Engineer: The target is an SMI1/KNR4 family protein from Kineosporia: MSPTSSAEWQQFLTEFSARRPYAPEWGAQPPNQEWHGREPATEAELSAAEQRLGTDLPPDLRNFLACSNGWQNLDELYGLHSAAELRWVNDPQHDLLDVWSSFEEIIEVISGCLIVLDDGSGVYGLLRPNEQPKPNQQAYSWAAGDGEDPVPYPSFSAMVTALAEGAHQPAGSGRPSS

The starting antibody Fv, numbered sequentially along its heavy (HC) and light (LC) chains, is: VH: QVQLQESGPGLVAPSQSLSITCTVSGFSLTSKAVNWVRQPPGKGLEWLGMITRRGKTAYNSALKSRLSISKDNSKSQVFLKMNSLHTDDTARYYCARLESYHFDYWGQGTTVTVSS VL: DIVLTQSPASLSASVGETVTITCRASGNIYKHLAWYQQKQGKSPQLLVYYASNLADGVPSRFSGSGSGTQYSLKINSLQPDDFGSYYCQHSNGRRTTFGGGTKLEIK

Predicted complex (target, then binder):
């Protein structure tokens, strides 16, 4: 089930947390055995992100952030951005367009996306908040550091559900330290 | 235990084609990409190209017209072919596994000499 | 494509000294830079990835640093086993380039 409402997200993330060790990013807080997410984003934080980005956030992303303002537990959802961390792919602080400029098909896909996940080791989650070039390709997971093409999903919640099932967790992969 | 091993012809005449096989073990070619790198005697490392786990390829721009990389996932083999050989193609040829923007495992390499 | 300029091309140093090798990228590579050691007649071996992370089994006297376009490999307390060639490398996941190499000779 792909969560979209706040209640669905709360249930999904609580069940996800229960099946995994509490392992927050380095510099860890005391354990929270029942909830591995972050504090909910406030409406002010969500509105500030939408104003900064010049777009409304899709409801499933917006409701996720209202349950957990990003995800920093060292699990399959590690690196999901907070509202403040959301950026366009073409933001000058993220040179993905320049790095991939020789791959026209990839540039076409990733242009016009927000970066909604960055795990620090070459995996990105991307989301088109606006017009989609094809139906059911609103979000992508992208193991760029492994040289892969972006993998499409119909929504942010579908992408997150696939990640939670291990879509880009290759056997023996280490987590980055930086 | 992850291993990569190259095998190639050793000596090849100019204008002929080179074929090298990289046999991998300890991981699946459906989970990791493999890159080809060469090193002429006494010189540095030169990247040749790569094949992703899903079969996409990329090549060194200067050599692209002469290179072809393919694989057989069921045999755990990656293939490098280079056409129209020159004596300047004499080198040790390596395959290496890509992991998050770097090469964590390398084969021992195989030396190919292009000479009449 | 990214060009990596590695310096010095060769370096002589005594056991116990500290040496630094540099790698300059033609554009921002966002710490996607690795360092390899290659001993004579052997395959390259990974020392450092993501600019500063030591690969498993690499002694702590090796350290990498840098960001943007400027990167360094430092070897403290040089040992006889450290001589050989060193290469920096950038990859965007699909295309790769290497620095020209640094030959480290022990006096």

Analyst: Every structure and binding verdict here is computed, not measured.

Engineer: HC Ser100 hydrogen-bonds to the target's Ser121 and Asp146. Does HC Ser100Lys tend to improve or spoil binding?

Analyst: It is predicted to do neither, so the parent sequence stays. Lysine rests against Ser121 without either hydrogen bond, which suggests those bonds are dispensable or compensated.

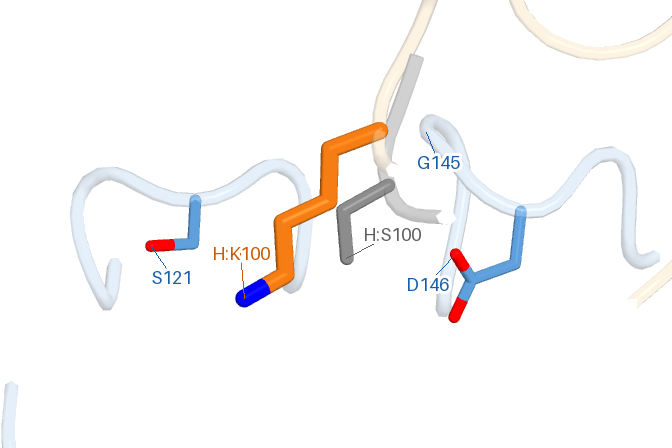
HC Ser100Lys near target Ser121, Gly145 and Asp146, with the old side chain gray, the new one orange and the target blue. Only one of the repeated predictions is pictured each time, with dashes for its possible hydrogen bonds; only those that persist from model to model count as bonds in the text.

Engineer: HC Arg54 forms a salt bridge with target Glu148, and LC Gly93 bonds backbone to backbone with target Gly147. Do HC Arg54His and LC Gly93Asn together reduce affinity?

Analyst: Yes, predicted affinity falls sharply, and no reliable bound structure emerges. Histidine may weaken the charge pairing, or asparagine may crowd the target's backbone. This design can't separate the two.

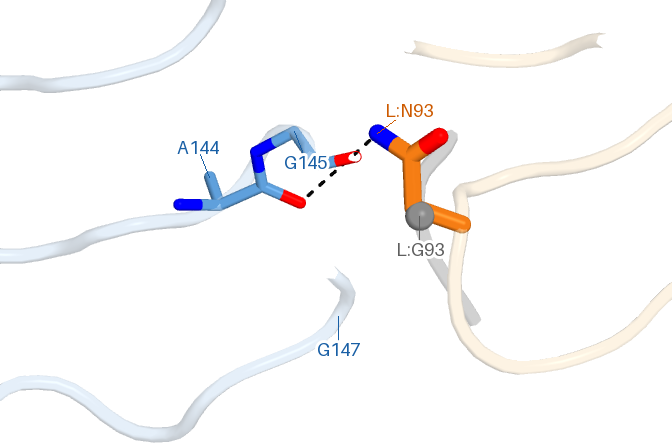
LC Gly93Asn near target Ala144, Gly145 and Gly147.

Engineer: Next come HC Thr52Leu, where threonine lies against target Gly147, and HC Ser100Ala, where serine bonds to Ser121 and Asp146. I need a binder at least as good as the parent sequence. Does this clear that bar?

Analyst: No, it is predicted to fall far short, with its placement on the target uncertain. Since lysine is tolerated at HC 100, I suspect the bulkier, nonpolar leucine, but neither swap is isolated.

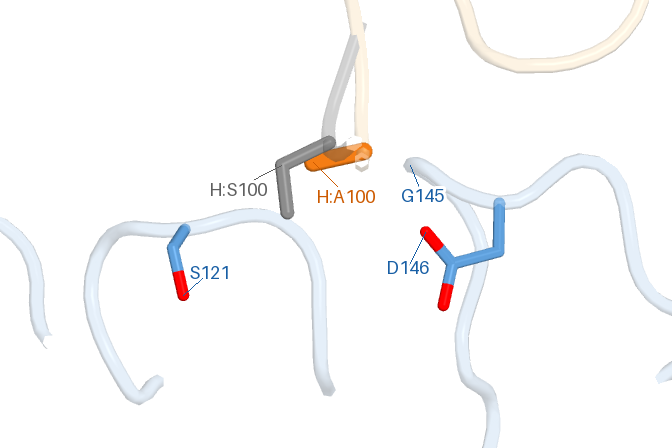
HC Ser100Ala overlaid on the parent's pose, near target Ser121, Gly145 and Asp146.

Engineer: LC Gly93 bonds to target Gly147. So does LC Arg94, which also contacts Trp100 and Phe103 and pairs with Asp149. How would you describe the impact of LC Gly93Tyr with LC Arg94Phe?

Analyst: Strongly negative in the prediction, with no dependable binding arrangement. Phenylalanine can supply neither arginine's charge nor its side-chain hydrogen bonds, and tyrosine puts a ring where there was no side chain. Either could be responsible.

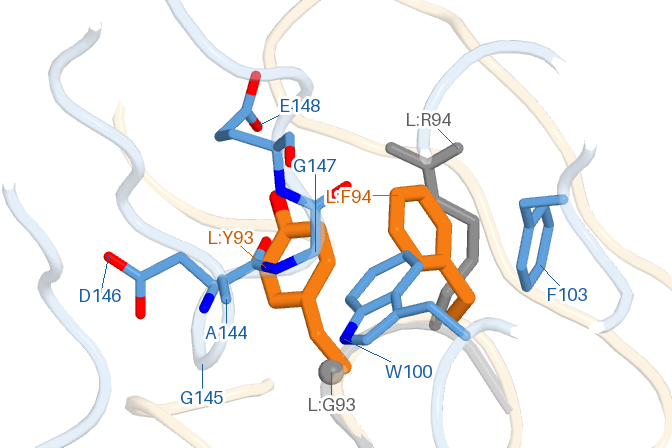
LC Gly93Tyr and Arg94Phe overlaid on the parent's pose, near target Trp100, Phe103 and Ala144 through Glu148.

Engineer: Does HC Thr52Arg with HC Ser100Lys tend to improve or spoil binding? The threonine touches target Gly147, and the serine bonds to Ser121 and Asp146.

Analyst: It is predicted to spoil it badly, leaving no trustworthy complex. Ser100Lys alone is neutral, which points to Thr52Arg. Acidic target residues lie nearby, but arginine is probably too long for this spot.

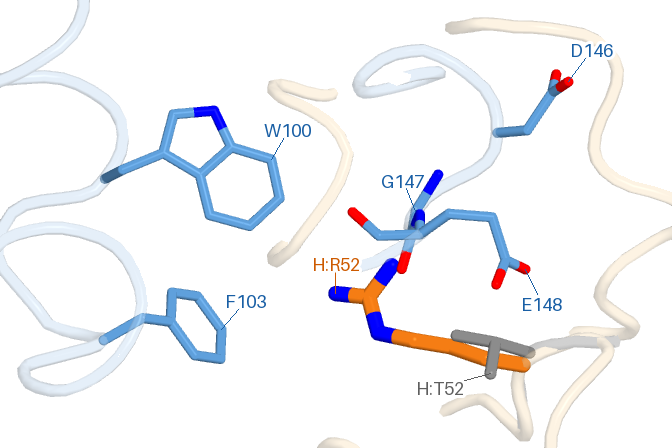
HC Thr52Arg overlaid on the parent's pose, near target Asp146, Gly147 and Glu148.

Engineer: LC Tyr30 sits against target Asp95. Does LC Tyr30Leu reduce affinity?

Analyst: No, predicted affinity increases, and this design becomes the parent sequence. Leucine contacts the target's helical Leu96 and Val99 instead. Matching a hydrophobic side chain to that patch likely outweighs the loss of a backbone hydrogen bond from HC Arg53 to target Glu148.

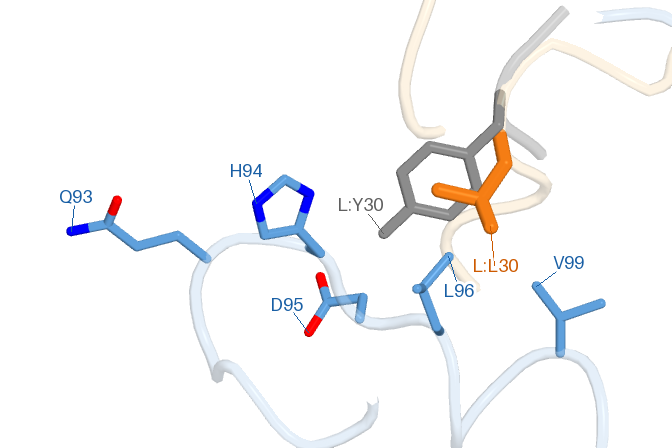
LC Tyr30Leu near target His94, Asp95, Leu96 and Val99.

Engineer: HC Glu99 sits near the like-charged target Asp146, and LC Asn53 grazes target Ser177. Does HC Glu99Arg with LC Asn53Thr at least equal the parent sequence?

Analyst: Yes, it matches it in the prediction, but doesn't replace it. Arginine only brushes target Gly145, Asp146, Gly172 and Ser173, and threonine makes no lasting contact. Reversing the charge yields no salt bridge, which may be why nothing is gained.

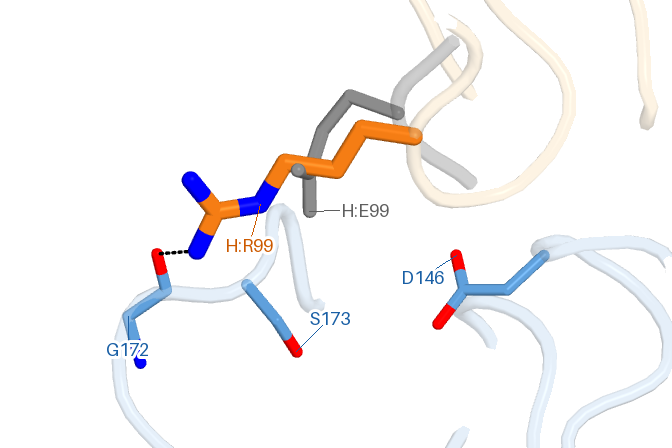
HC Glu99Arg near target Asp146, Gly172 and Ser173.

Engineer: HC Thr52 now only skims target Gly147 and Glu148. What is the impact of HC Thr52Gln?

Analyst: Negative, most likely, as modelled binding is plainly weaker. Glutamine lies against Gly147 and hydrogen-bonds to its backbone, but LC Arg94 loses its packing there. The longer side chain may win its bond at a neighbor's expense.

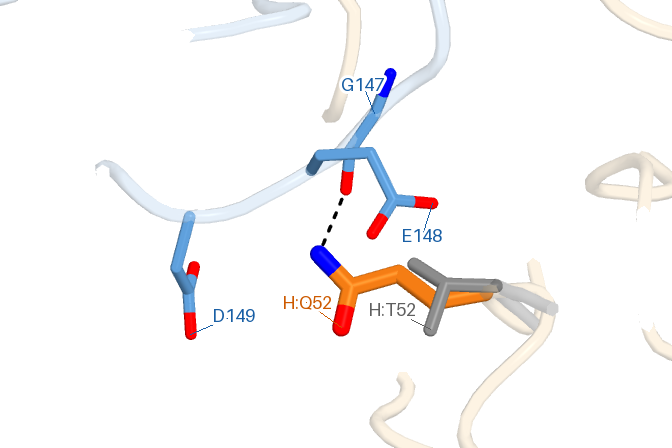
HC Thr52Gln near target Gly147, Glu148 and Asp149.

Engineer: LC Leu30 contacts target Leu96 and Val99, LC Asn53 grazes Ser177, and LC Gly93 bonds to Gly147. Do LC Leu30Ala, Asn53Asp and Gly93Val together improve or spoil binding?

Analyst: They are expected to spoil it severely, and the complex can't be placed with confidence. Alanine shrinks a useful hydrophobic side chain, aspartate adds charge, and valine may crowd the target's loop. Every design replacing Gly93 so far fares badly, though always alongside other swaps.

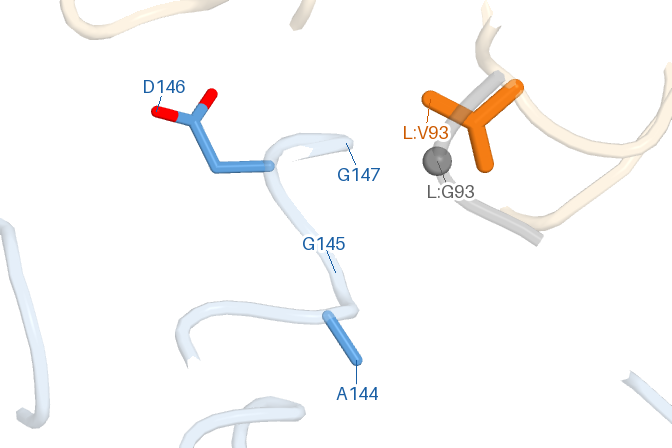
LC Gly93Val near target Ala144, Gly145, Asp146 and Gly147.

Engineer: LC Asp56 has no stable target contact, while LC Asn92 lightly touches target Val99, Trp100, Ser102, Phe103 and Ala144. Do LC Asp56Gln and Asn92Gly reduce affinity?

Analyst: No, computed affinity seems steady, and the parent sequence stays. Glutamine makes no stable contact either, while glycine's backbone bonds to Trp100. HC Thr52 and Arg53 gain bonds to target Glu148, but LC Leu30 loses Val99, so the changes may cancel.

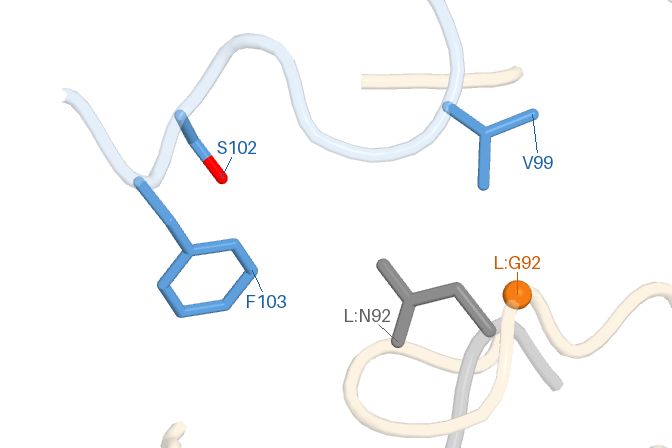
LC Asn92Gly near target Val99, Ser102 and Phe103.

Engineer: LC Asp56Glu replaces that same noncontacting aspartate. Is this design at least as good as the parent sequence?

Analyst: Yes, it is predicted to match it, and isn't carried forward. Glutamate keeps the charge and, despite its extra reach, finds no consistent partner. The position probably contributes little.

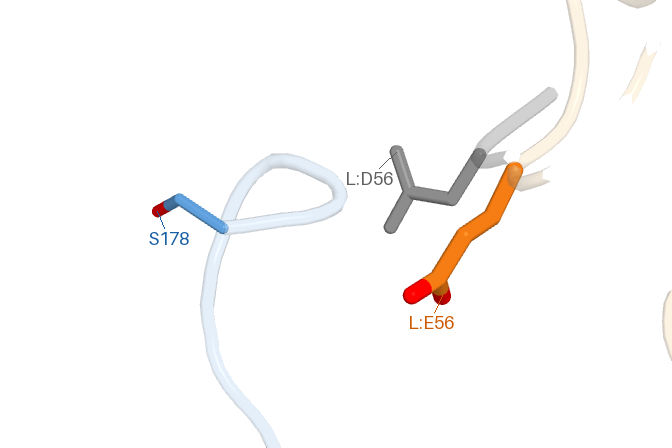
LC Asp56Glu near target Ser178.

Engineer: LC His32 just reaches target Tyr124, and LC Arg95 just reaches target Ser102. How would you describe the impact of LC His32Leu with Arg95Leu?

Analyst: Positive, according to the prediction, and this is the new parent sequence. Leu32 settles against target Val99 and Leu95 against Phe103. HC Thr52 and Arg53 also gain bonds to target Glu148, while HC Ser100 loses its bond to Asp146. Covering hydrophobic surface with leucines is a plausible explanation, though neither swap can take the credit alone.

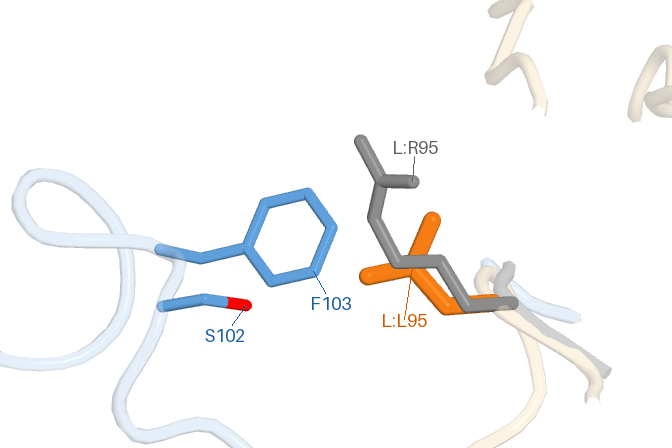
LC Arg95Leu near target Ser102 and Phe103.

Engineer: LC Gly93 now lightly touches the target loop from Ala144 to Gly147. Does LC Gly93Thr tend to improve or spoil binding?

Analyst: It is predicted to spoil it greatly. Threonine bonds to the backbone of Ala144 and Gly147 and presses on Gly145 and Gly147. However, HC Tyr101 loses its backbone bond with Gly145, and LC Asn92 its packing against target Val99. A side chain here probably disturbs the close fit, which would suit the results for asparagine, tyrosine and valine too.

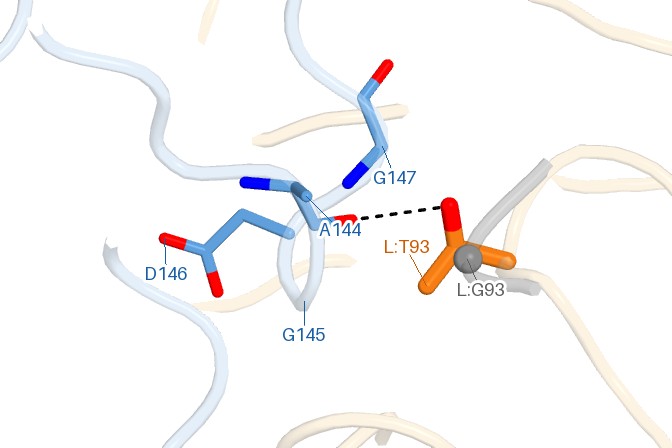
LC Gly93Thr near target Ala144, Gly145, Asp146 and Gly147.

Engineer: LC Lys31 has no persistent contact with the target. Does LC Lys31Asn reduce affinity?

Analyst: No, predicted affinity holds steady, so the parent sequence is kept. Asparagine also stays clear of the target, and LC Arg94 loses a bond to the backbone of target Glu148 at no evident cost. The charge at LC 31 seems unnecessary.

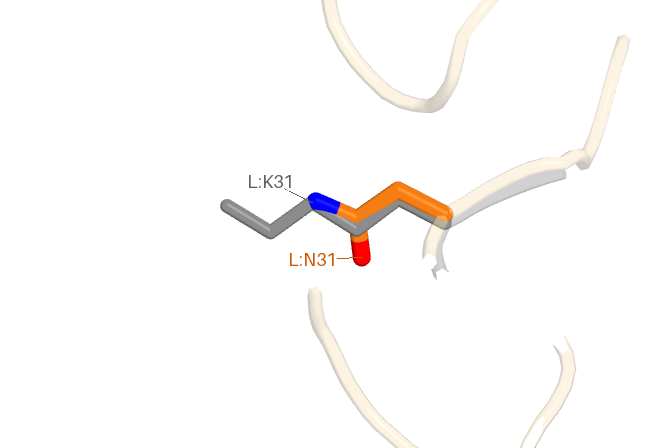
LC Lys31Asn, with no target residue close enough to draw.

Engineer: HC Tyr101 lies against target Gly122, Ala144 and Gly145, and bonds backbone to backbone with Gly145. Does HC Tyr101Lys at least equal the parent sequence?

Analyst: No, it falls far short in the prediction. Lysine keeps only the packing against Gly145, and LC Tyr50 loses its packing on target Ser121. New contacts from HC Thr52, Arg53 and Arg54 don't compensate. A flat ring probably covers these small target residues better than a flexible, charged chain.

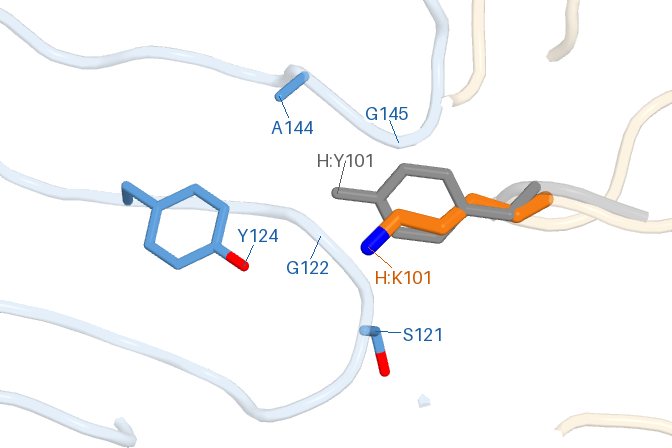
HC Tyr101Lys near target Ser121, Gly122, Tyr124, Ala144 and Gly145.

Engineer: HC Thr52 now touches target Gly147 and bonds to Glu148. HC His102 has no regular contact, and LC Tyr50 rests on target Gly120 and Ser121, bonding to the latter's backbone. What is the impact of HC Thr52Asn, HC His102Arg and LC Tyr50Thr?

Analyst: Positive, as modelled, so all three are carried forward. Asn52 bonds to the backbone of Gly147, Arg102 makes no regular contact, and Thr50 meets target Ser177. HC Ser100 regains its bond to target Asp146, while HC Arg53 and Arg54 give up some contact with Glu148. Asparagine may make glutamine's bond with less crowding, but no swap is isolated.

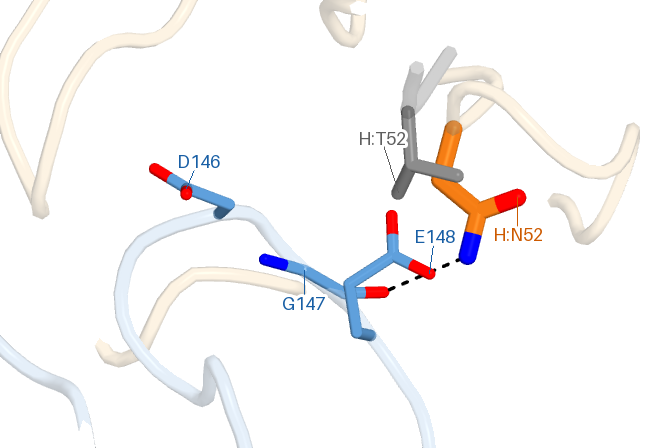
HC Thr52Asn near target Asp146, Gly147 and Glu148.

Engineer: Which design is best overall?

Analyst: That last one, which is predicted to bind far better than the start, with a confidently modelled interface. It carries HC Thr52Asn and His102Arg, plus LC Tyr30Leu, His32Leu, Tyr50Thr and Arg95Leu: VH: QVQLQESGPGLVAPSQSLSITCTVSGFSLTSKAVNWVRQPPGKGLEWLGMINRRGKTAYNSALKSRLSISKDNSKSQVFLKMNSLHTDDTARYYCARLESYRFDYWGQGTTVTVSS VL: DIVLTQSPASLSASVGETVTITCRASGNILKLLAWYQQKQGKSPQLLVYTASNLADGVPSRFSGSGSGTQYSLKINSLQPDDFGSYYCQHSNGRLTTFGGGTKLEIK

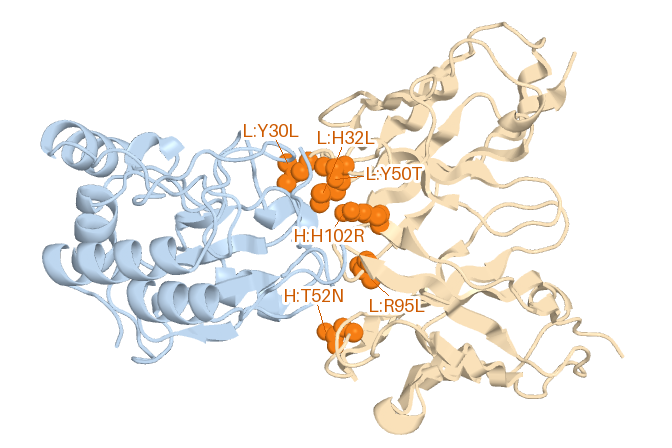
The final complex, with the target pale blue, the binder pale orange and side chains that differ from the start as orange spheres.

Engineer: What does this target want from a binder?

Analyst: The predictions favor hydrophobic side chains facing target Leu96, Val99 and Phe103. Leucine at LC 30 has the clearest support, while leucines at LC 32 and 95 help as a pair.

Around the target's loop from Ala144 to Asp149, they favor a close fit: glycine at LC 93, tyrosine at HC 101, and a compact polar residue such as asparagine or threonine at HC 52. The best design also keeps HC Arg53 paired with target Glu148, and HC Lys56 and LC Arg94 with target Asp149, though none of these is swapped alone. LC 31 and 56 appear tolerant.

The predictions argue against a side chain at LC 93, long or bulky residues at HC 52, and lysine at HC 101. On this loop, an added hydrogen bond seems a poor trade if it dislodges neighboring contacts.